Interviewer: The surface this nanobody covers is mostly helical, a patch of leucines and aromatic rings mixed with charged side chains. It belongs to an HTH lysR-type domain-containing protein from Bacillaceae.

The target's sequence is: MDMKWIETFLVAAKYENFRKTSELLFLSQPTVTAHIKHLEQELGASFFKRSGRHVYLTEAGRRFVPHAEKLAESYYDGVQTLESFKQGFQRKITVAVAPYILLQLFCQDFLALFYIDILKSKL

The nanobody starts as: EVQLVESGGGLVEAGGSLRLSCVASGLISSLNILAWFRQVPGQEREFVSHIVIIINKAYYADSVKGRFTISRDNAKNAMYLQMNELKPDDTAVYYCAAEAKSRGPGISPEDYDFWGQGTQVTVSS

Computed backbone of the complex, before any changes:
């Protein structure tokens, strides 16, 4: 099971148009067709049928949509959790270093102003 | 019924960065695609990036891939375009756009139902 097949299915189910699906996902039309065929083969159901120039979602496809949505949502929530964990670790390091860098810049300006004041006071 | 408001444009030197914001209000639950377009005077609006909402996945025009990042903040109903390594060729009016009806492939301006008023980005050499 490849999440790219689920993504392709959800977009194709929404628009009922493999050409639009390929353009939205920046895939070739043969790739879209292959993703759908792989998914249908693995799950043992036909999700789309052709009638003339049009592609239509089957009853099986319609019933699978809410389950595919849950799969996609759970997958992306999991990816976001890992990205937030990585960014939280990186932000924790950056925050620890950033105050030191800002304090160093402030101390340079403060020392420059303080030194100028000492020189003026001797005059 | 959907209102889009861009902000964050301005003047920046080549190689610099800007972050554009687009805040959506109204019947935003009906939206399928959120996008950024740009337009140079005398030219057609050019696709920059979009997010396909149902799969929460971003796609980019080749000219900006690797330099620009689109993101969303669902709590604020906002979309952002982080623009890094800006070039003079990126100078344009940037538009936020949204698609609620299944019109077309989402890479042409005609595919979008709602538009912001635009924000100017100017990249000096």
């Amino acid at each position: 099971m490849d999440m790219k097949w689920i993504e392709t299915f959800l977009v194709a189910a929404k628009y009922e148009n493999f050409r639009k699906t390929s353009e939205l996902l920046f895939l070739s039309q043969p790739t879209v067709t292959a993703h759908i065929k792989h998914l249908e083969q693995e799950l043992g159901a036909s999700f789309f049928k052709r009638s003339g120039r049009h592609v239509y979602l089957t009853e099986a496809g319609r019933r699978f949509v809410p389950h595919a949505e849950k799969l996609a949502e759970s997958y992306y929530d999991g990816v976001q959790t890992l990205e937030s964990f990585k960014q939280g670790f990186q932000r924790k390091i950056t925050v620890a270093v950033a105050p030191y860098i800002l304090l160093q810049l402030f101390c340079q300006d403060f020392l420059a102003l303080f030194y100028i004041d000492i020189l003026k006071s001797k005059l | 019924e959907v209102q889009l408001v861009e902000s964050g444009g301005g003047l920046v030197e080549a190689g610099g960065s800007l972050r554009l914001s687009c805040v959506a209000s109204g019947l935003i639950s009906s939206l399928n695609i959120l996008a950024w377009f740009r337009q140079v005077p005398g030219q057609e609006r050019e696709f920059v990036s979009h997010i396909v909402i149902i799969i929460n996945k971003a796609y980019y025009a080749d000219s900006v891939k690797g330099r620009f990042t689109i993101s969303r903040d669902n709590a604020k109903n906002a979309m952002y375009l982080q623009m890094n390594e800006l070039k003079p060729d990126d100078t344009a009016v940037y538009y936020c756009a949204a698609e609620a009806k299944s019109r077309g492939p989402g890479i042409s301006p005609e595919d979008y139902d709602f538009w912001g008023q635009g924000t100017q980005v100017t990249v000096s050499s």

How should we read the comparisons?

Designer: Every structure and outcome here is a model's prediction, and none is an experimental measurement. Each mutant is compared with the baseline, the best design so far. Numbering is sequential along each chain, without an antibody scheme.

Interviewer: What happens with phenylalanine in place of Tyr59 in CDR2 and isoleucine in place of Arg103 in CDR3?

Designer: The mutant scores above the start and becomes the baseline. Phe59 keeps tyrosine's contacts with target Leu25 and Phe26, while position 103 still only grazes target Lys20. Shedding a hydroxyl beside nonpolar residues could help, as could removing a positive charge near lysine, but the effects can't be separated.

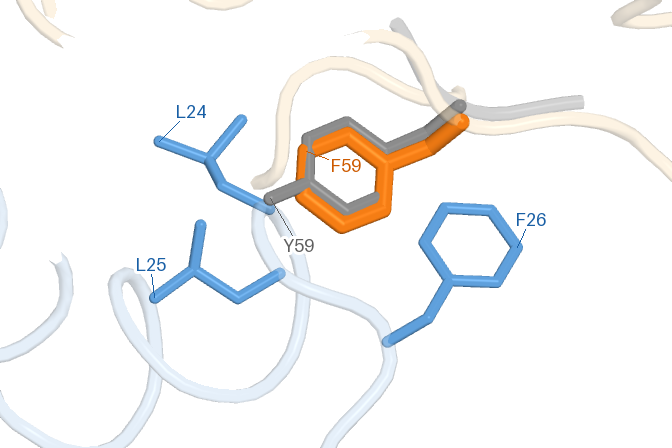
Phenylalanine (orange) in place of Tyr59 (gray), with target Leu24, Leu25 and Phe26 (blue). Only one of the repeated predictions is pictured each time, with dashes for its possible hydrogen bonds; the text goes by what most predictions agree on, which may be fewer bonds.

Interviewer: And glycine in place of Ser102, in CDR3?

Designer: It scores about level, so the baseline stays. Serine rests against target Tyr15 and hydrogen-bonds to target Lys20, whereas glycine only brushes them. Those serine contacts seem dispensable.

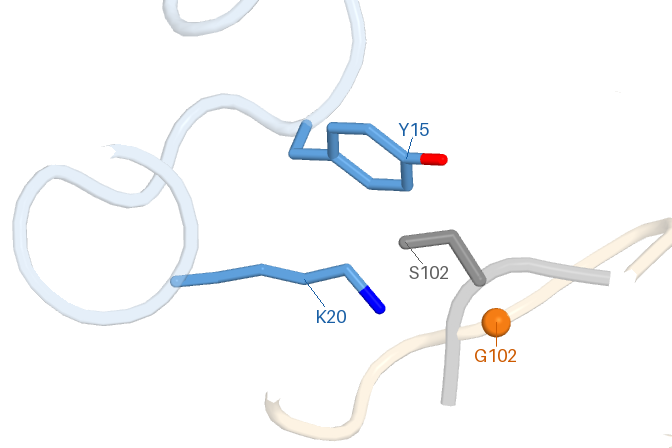
Glycine in place of Ser102, with target Tyr15 and Lys20.

Interviewer: What about lysine in place of Glu99, in the same loop?

Designer: That is predicted to destabilize the complex greatly. Glu99 touches target Tyr15 and Lys20 only lightly in this baseline, yet the mutant can't be placed reliably. Repulsion between the two lysines is a plausible cause.

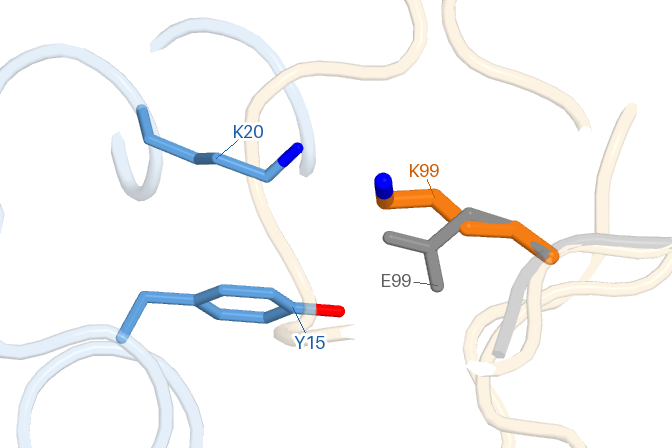
Lysine in place of Glu99, overlaid on the baseline pose, with target Tyr15 and Lys20.

Interviewer: How does isoleucine in place of Val52, in CDR2, fare?

Designer: It outperforms the baseline in silico and is carried forward. Valine hardly reaches target Val11 and Leu24, while isoleucine settles against that leucine. One extra carbon probably fills a small hydrophobic gap. Nearby, binder Lys57 gains contact with target Glu7, and binder Asn56 eases off target Tyr76.

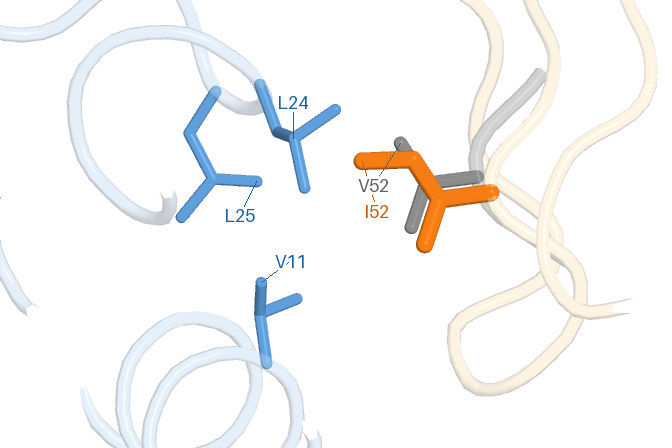
Isoleucine in place of Val52, with target Val11, Leu24 and Leu25.

Interviewer: Suppose CDR2 has histidine in place of both Lys57 and Phe59?

Designer: The mutant scores far below the baseline, with no dependable pose. Lys57 had a salt bridge to target Glu7, and Phe59 lay against target Leu25 and Phe26. Histidine, polar and mostly neutral, may suit neither role, though either substitution could be responsible.

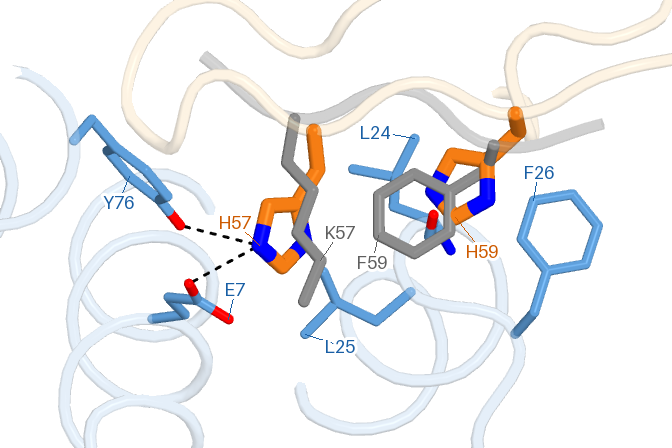
Histidine in place of Lys57 and Phe59, with target Glu7, Leu24, Leu25, Phe26 and Tyr76.

Interviewer: And tryptophan in place of Phe59, alone?

Designer: The modelled interaction gets much weaker. Tryptophan still meets target Leu25 and Phe26, and even adds a hydrogen bond to that leucine's backbone. The contacts don't explain the loss, although the larger ring may fit awkwardly.

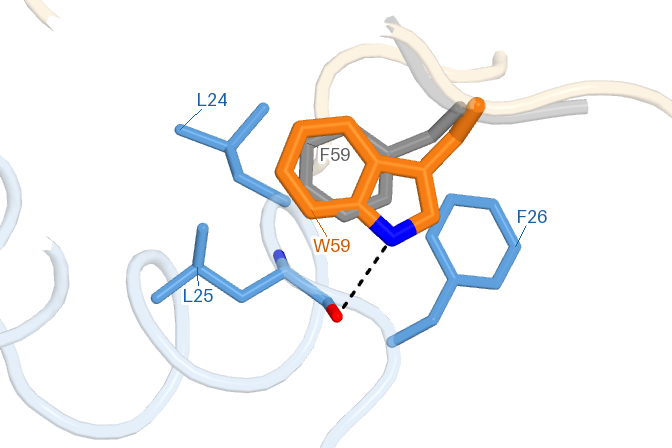
Tryptophan in place of Phe59, with target Leu24, Leu25 and Phe26.

Interviewer: What does phenylalanine in place of Lys57 do?

Designer: It underperforms badly in silico, and its placement is uncertain. Lysine both lies along target Glu7 and pairs with its charge. A neutral ring can't make that salt bridge, which likely accounts for the drop.

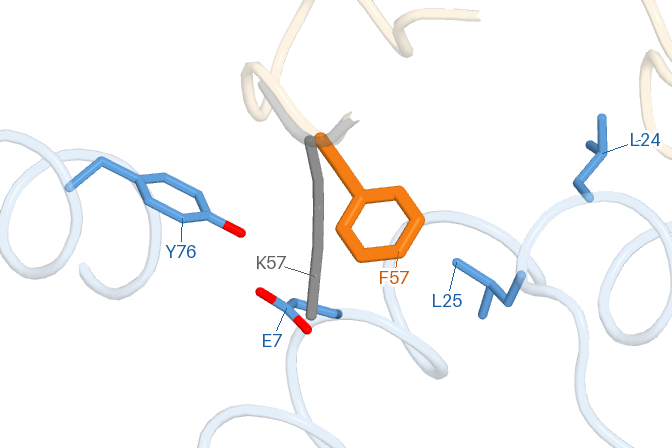
Phenylalanine in place of Lys57, overlaid on the baseline pose, with target Glu7, Leu24, Leu25 and Tyr76.

Interviewer: With Ile52 now present, what about lysine in place of Glu99?

Designer: Again it scores far below the baseline and has no trustworthy pose. Here Glu99 leans on target Tyr15, hydrogen-bonds to it and forms a salt bridge with target Lys20. Both comparisons suggest that positive charge is unwelcome at this position.

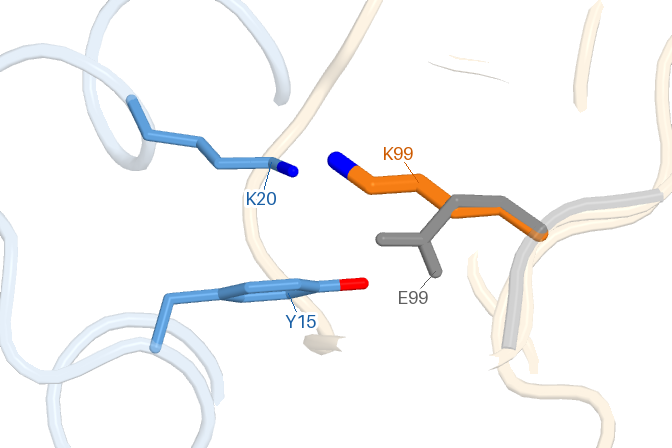
Lysine in place of Glu99, superimposed on the baseline pose, with target Tyr15 and Lys20.

Interviewer: And tryptophan in place of Lys57?

Designer: This is predicted to destabilize the complex severely, leaving the arrangement unresolved. As with phenylalanine, aromatic surface apparently can't replace the charge pairing with target Glu7.

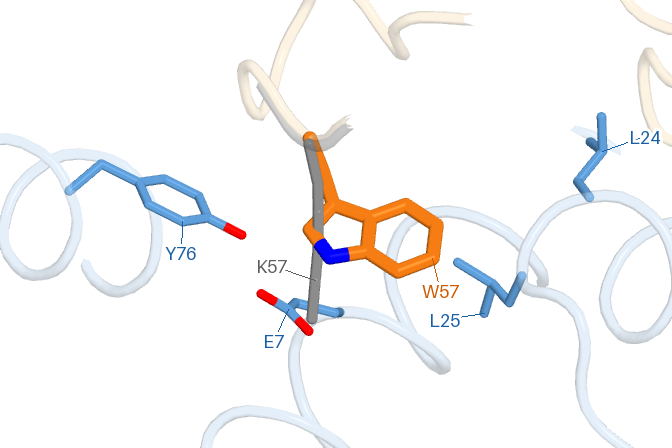
Tryptophan in place of Lys57, overlaid on the baseline pose, with target Glu7, Leu24, Leu25 and Tyr76.

Interviewer: What about tyrosine in place of Phe59, with leucine in place of Pro105 in CDR3?

Designer: The pair scores below the baseline. Tyrosine retains the contacts with target Leu25 and Phe26. Leucine presses against target Lys20 and Glu23, which proline only skims, but binder Ser102 loses its backbone hydrogen bond to that lysine. The cost could come from the hydroxyl, the altered loop or both.

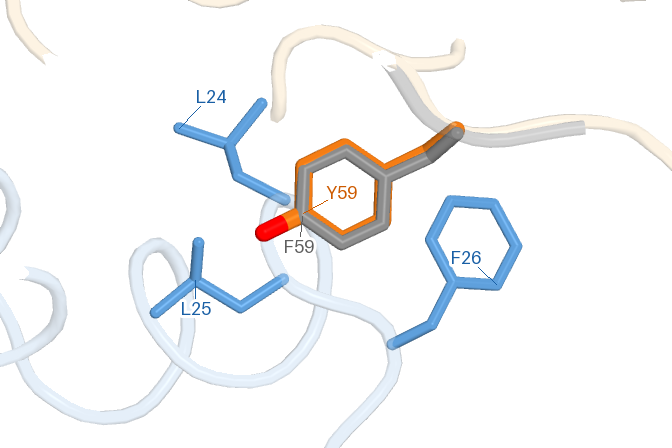
Tyrosine in place of Phe59, with target Leu24, Leu25 and Phe26.

Interviewer: How about leucine in place of Ile55 in CDR2, plus isoleucine in place of Ser102?

Designer: The modelled interaction becomes far weaker, and no convincing pose emerges. Ile55 had nestled among target Glu7, Leu10 and Val11, with a backbone hydrogen bond to target Tyr76, while Ser102's backbone bonded to target Lys20. Different branching at 55 or added bulk at 102 might disrupt that fit.

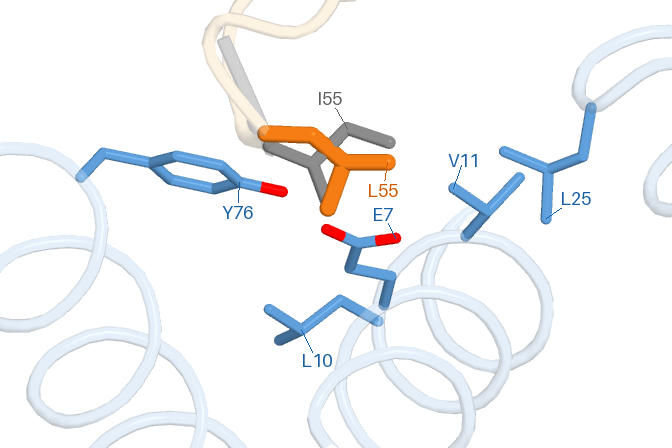
Leucine in place of Ile55, with target Glu7, Leu10, Val11, Leu25 and Tyr76.

Interviewer: And valine in place of Asn32 in CDR1, with leucine in place of Asn56 in CDR2?

Designer: Together they score far below the baseline. Position 32 trades a hydrogen bond to target Lys14 for contact with target Tyr15, and Leu56 sits more firmly on target Tyr76. Meanwhile binder His50 loses its hold on target Leu24, and framework Phe47 leaves target Phe26. The new nonpolar contacts seem to come at the expense of central ones.

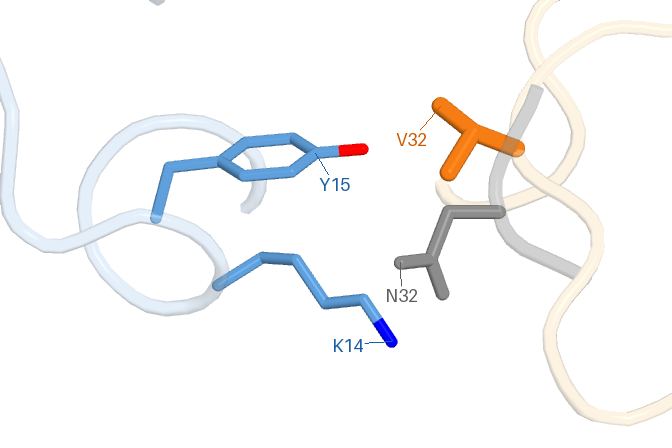
Valine in place of Asn32, with target Lys14 and Tyr15.

Interviewer: What happens with glycine in place of Pro105?

Designer: It is predicted to stabilize the complex greatly, and this mutant becomes the baseline. Proline only skims target Lys20 and Glu23, whereas glycine's backbone hydrogen-bonds to the lysine. That lysine also switches its salt bridge from binder Glu99 to Asp111 and releases binder Ser102, which now meets target Lys14. Glycine's flexibility probably lets CDR3 settle into a better shape.

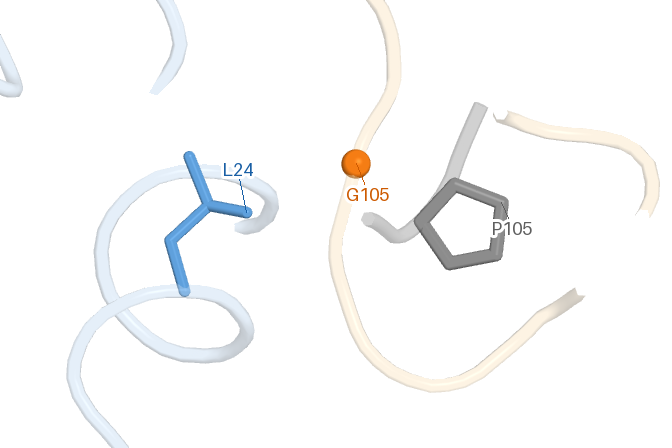
Glycine in place of Pro105, with the earlier binder overlaid on the new pose and target Leu24 drawn.

Interviewer: From there, what about tyrosine in place of Phe59 and aspartate in place of Ile103?

Designer: That mutant underperforms in silico. Tyrosine keeps the same neighbours, while aspartate gives up isoleucine's faint contact with target Tyr15 and Lys20. Both mutants restoring tyrosine fall behind, hinting that its hydroxyl is unfavorable, but neither isolates it.

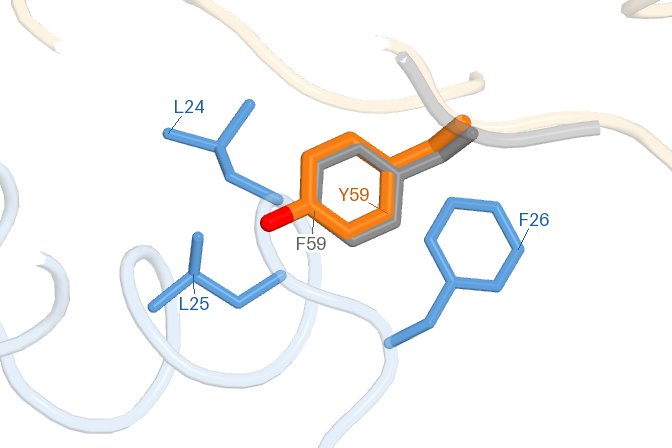
Tyrosine in place of Phe59, beside target Leu24, Leu25 and Phe26.

Interviewer: And alanine in place of Phe59, with methionine in place of Ser102?

Designer: The modelled interaction weakens sharply. Alanine reaches target Phe26 but no longer Leu25. Methionine adds target Tyr15 to serine's contact with target Lys14, while binder Gly105 loses its hydrogen bond. A gap left by the ring or crowding in CDR3 could explain it.

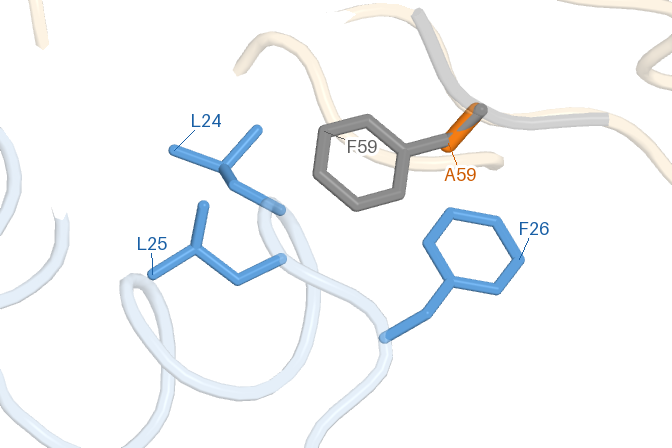
Alanine in place of Phe59, with target Leu24, Leu25 and Phe26.

Interviewer: What does valine in place of Gly104, in CDR3, do?

Designer: It scores far below the baseline. Glycine lightly touches target Tyr15, Lys20 and Leu24, and valine grazes only the tyrosine. Binder Glu99 and Ser102 lose contacts too, suggesting that a side chain here distorts the loop.

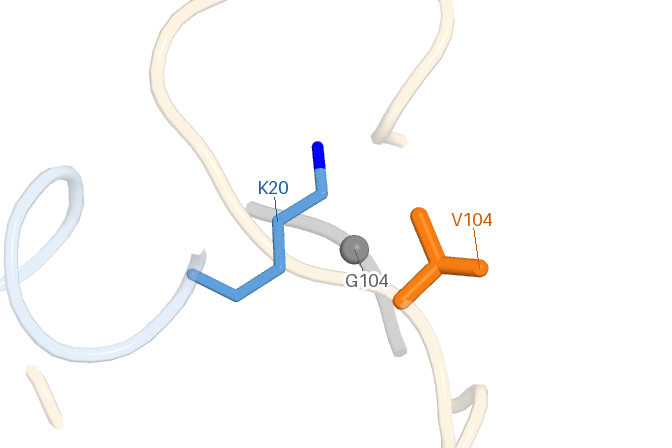
Valine in place of Gly104, with target Lys20.

Interviewer: And glutamate in place of Gly104?

Designer: It too is predicted to destabilize the complex greatly, despite a new salt bridge to target Lys20. Binder Ser102 again loses contact with target Lys14. Since two such different side chains fare poorly, the loop probably needs glycine's small size or backbone freedom.

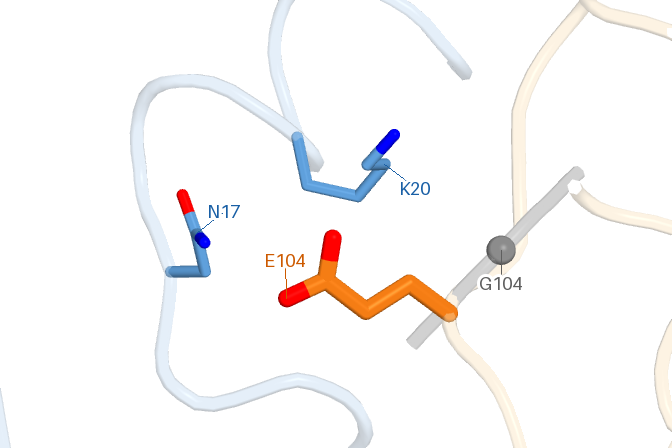
Glutamate in place of Gly104, with target Asn17 and Lys20.

Interviewer: Which design comes out best overall?

Designer: The one carrying Ile52, Phe59, Ile103 and Gly105. It scores far above the start, and its interface is predicted with confidence.

Its sequence is: EVQLVESGGGLVEAGGSLRLSCVASGLISSLNILAWFRQVPGQEREFVSHIIIIINKAFYADSVKGRFTISRDNAKNAMYLQMNELKPDDTAVYYCAAEAKSIGGGISPEDYDFWGQGTQVTVSS

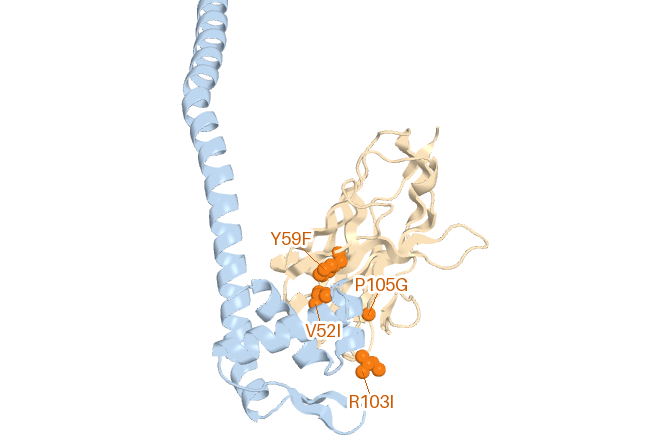
The final complex, with the target pale blue, the binder pale orange and side chains that differ from the start as orange spheres.

Interviewer: So what does this target want from a binder?

Designer: The predictions favor a closely fitted hydrophobic core. Binder Ile33, His50 and Ile52 gather around target Leu24, with the histidine bonding to its backbone. Binder Ile54 and Ile55 cover target Leu10, while Phe47, Phe59 and Ile107 cover target Phe26. Isoleucine is preferred to valine at 52, and phenylalanine looks the best fit among those tried at 59.

Around that core, they favor complementary polar groups: binder Lys57 facing target Glu7, Glu99 bonding to target Tyr15, and Asp111 pairing with target Lys20. In CDR3, they favor glycine at both 104 and 105. They argue against aromatic rings at 57, tryptophan at 59, lysine at 99 and side chains at 104, even where a substitution adds a hydrogen bond or salt bridge.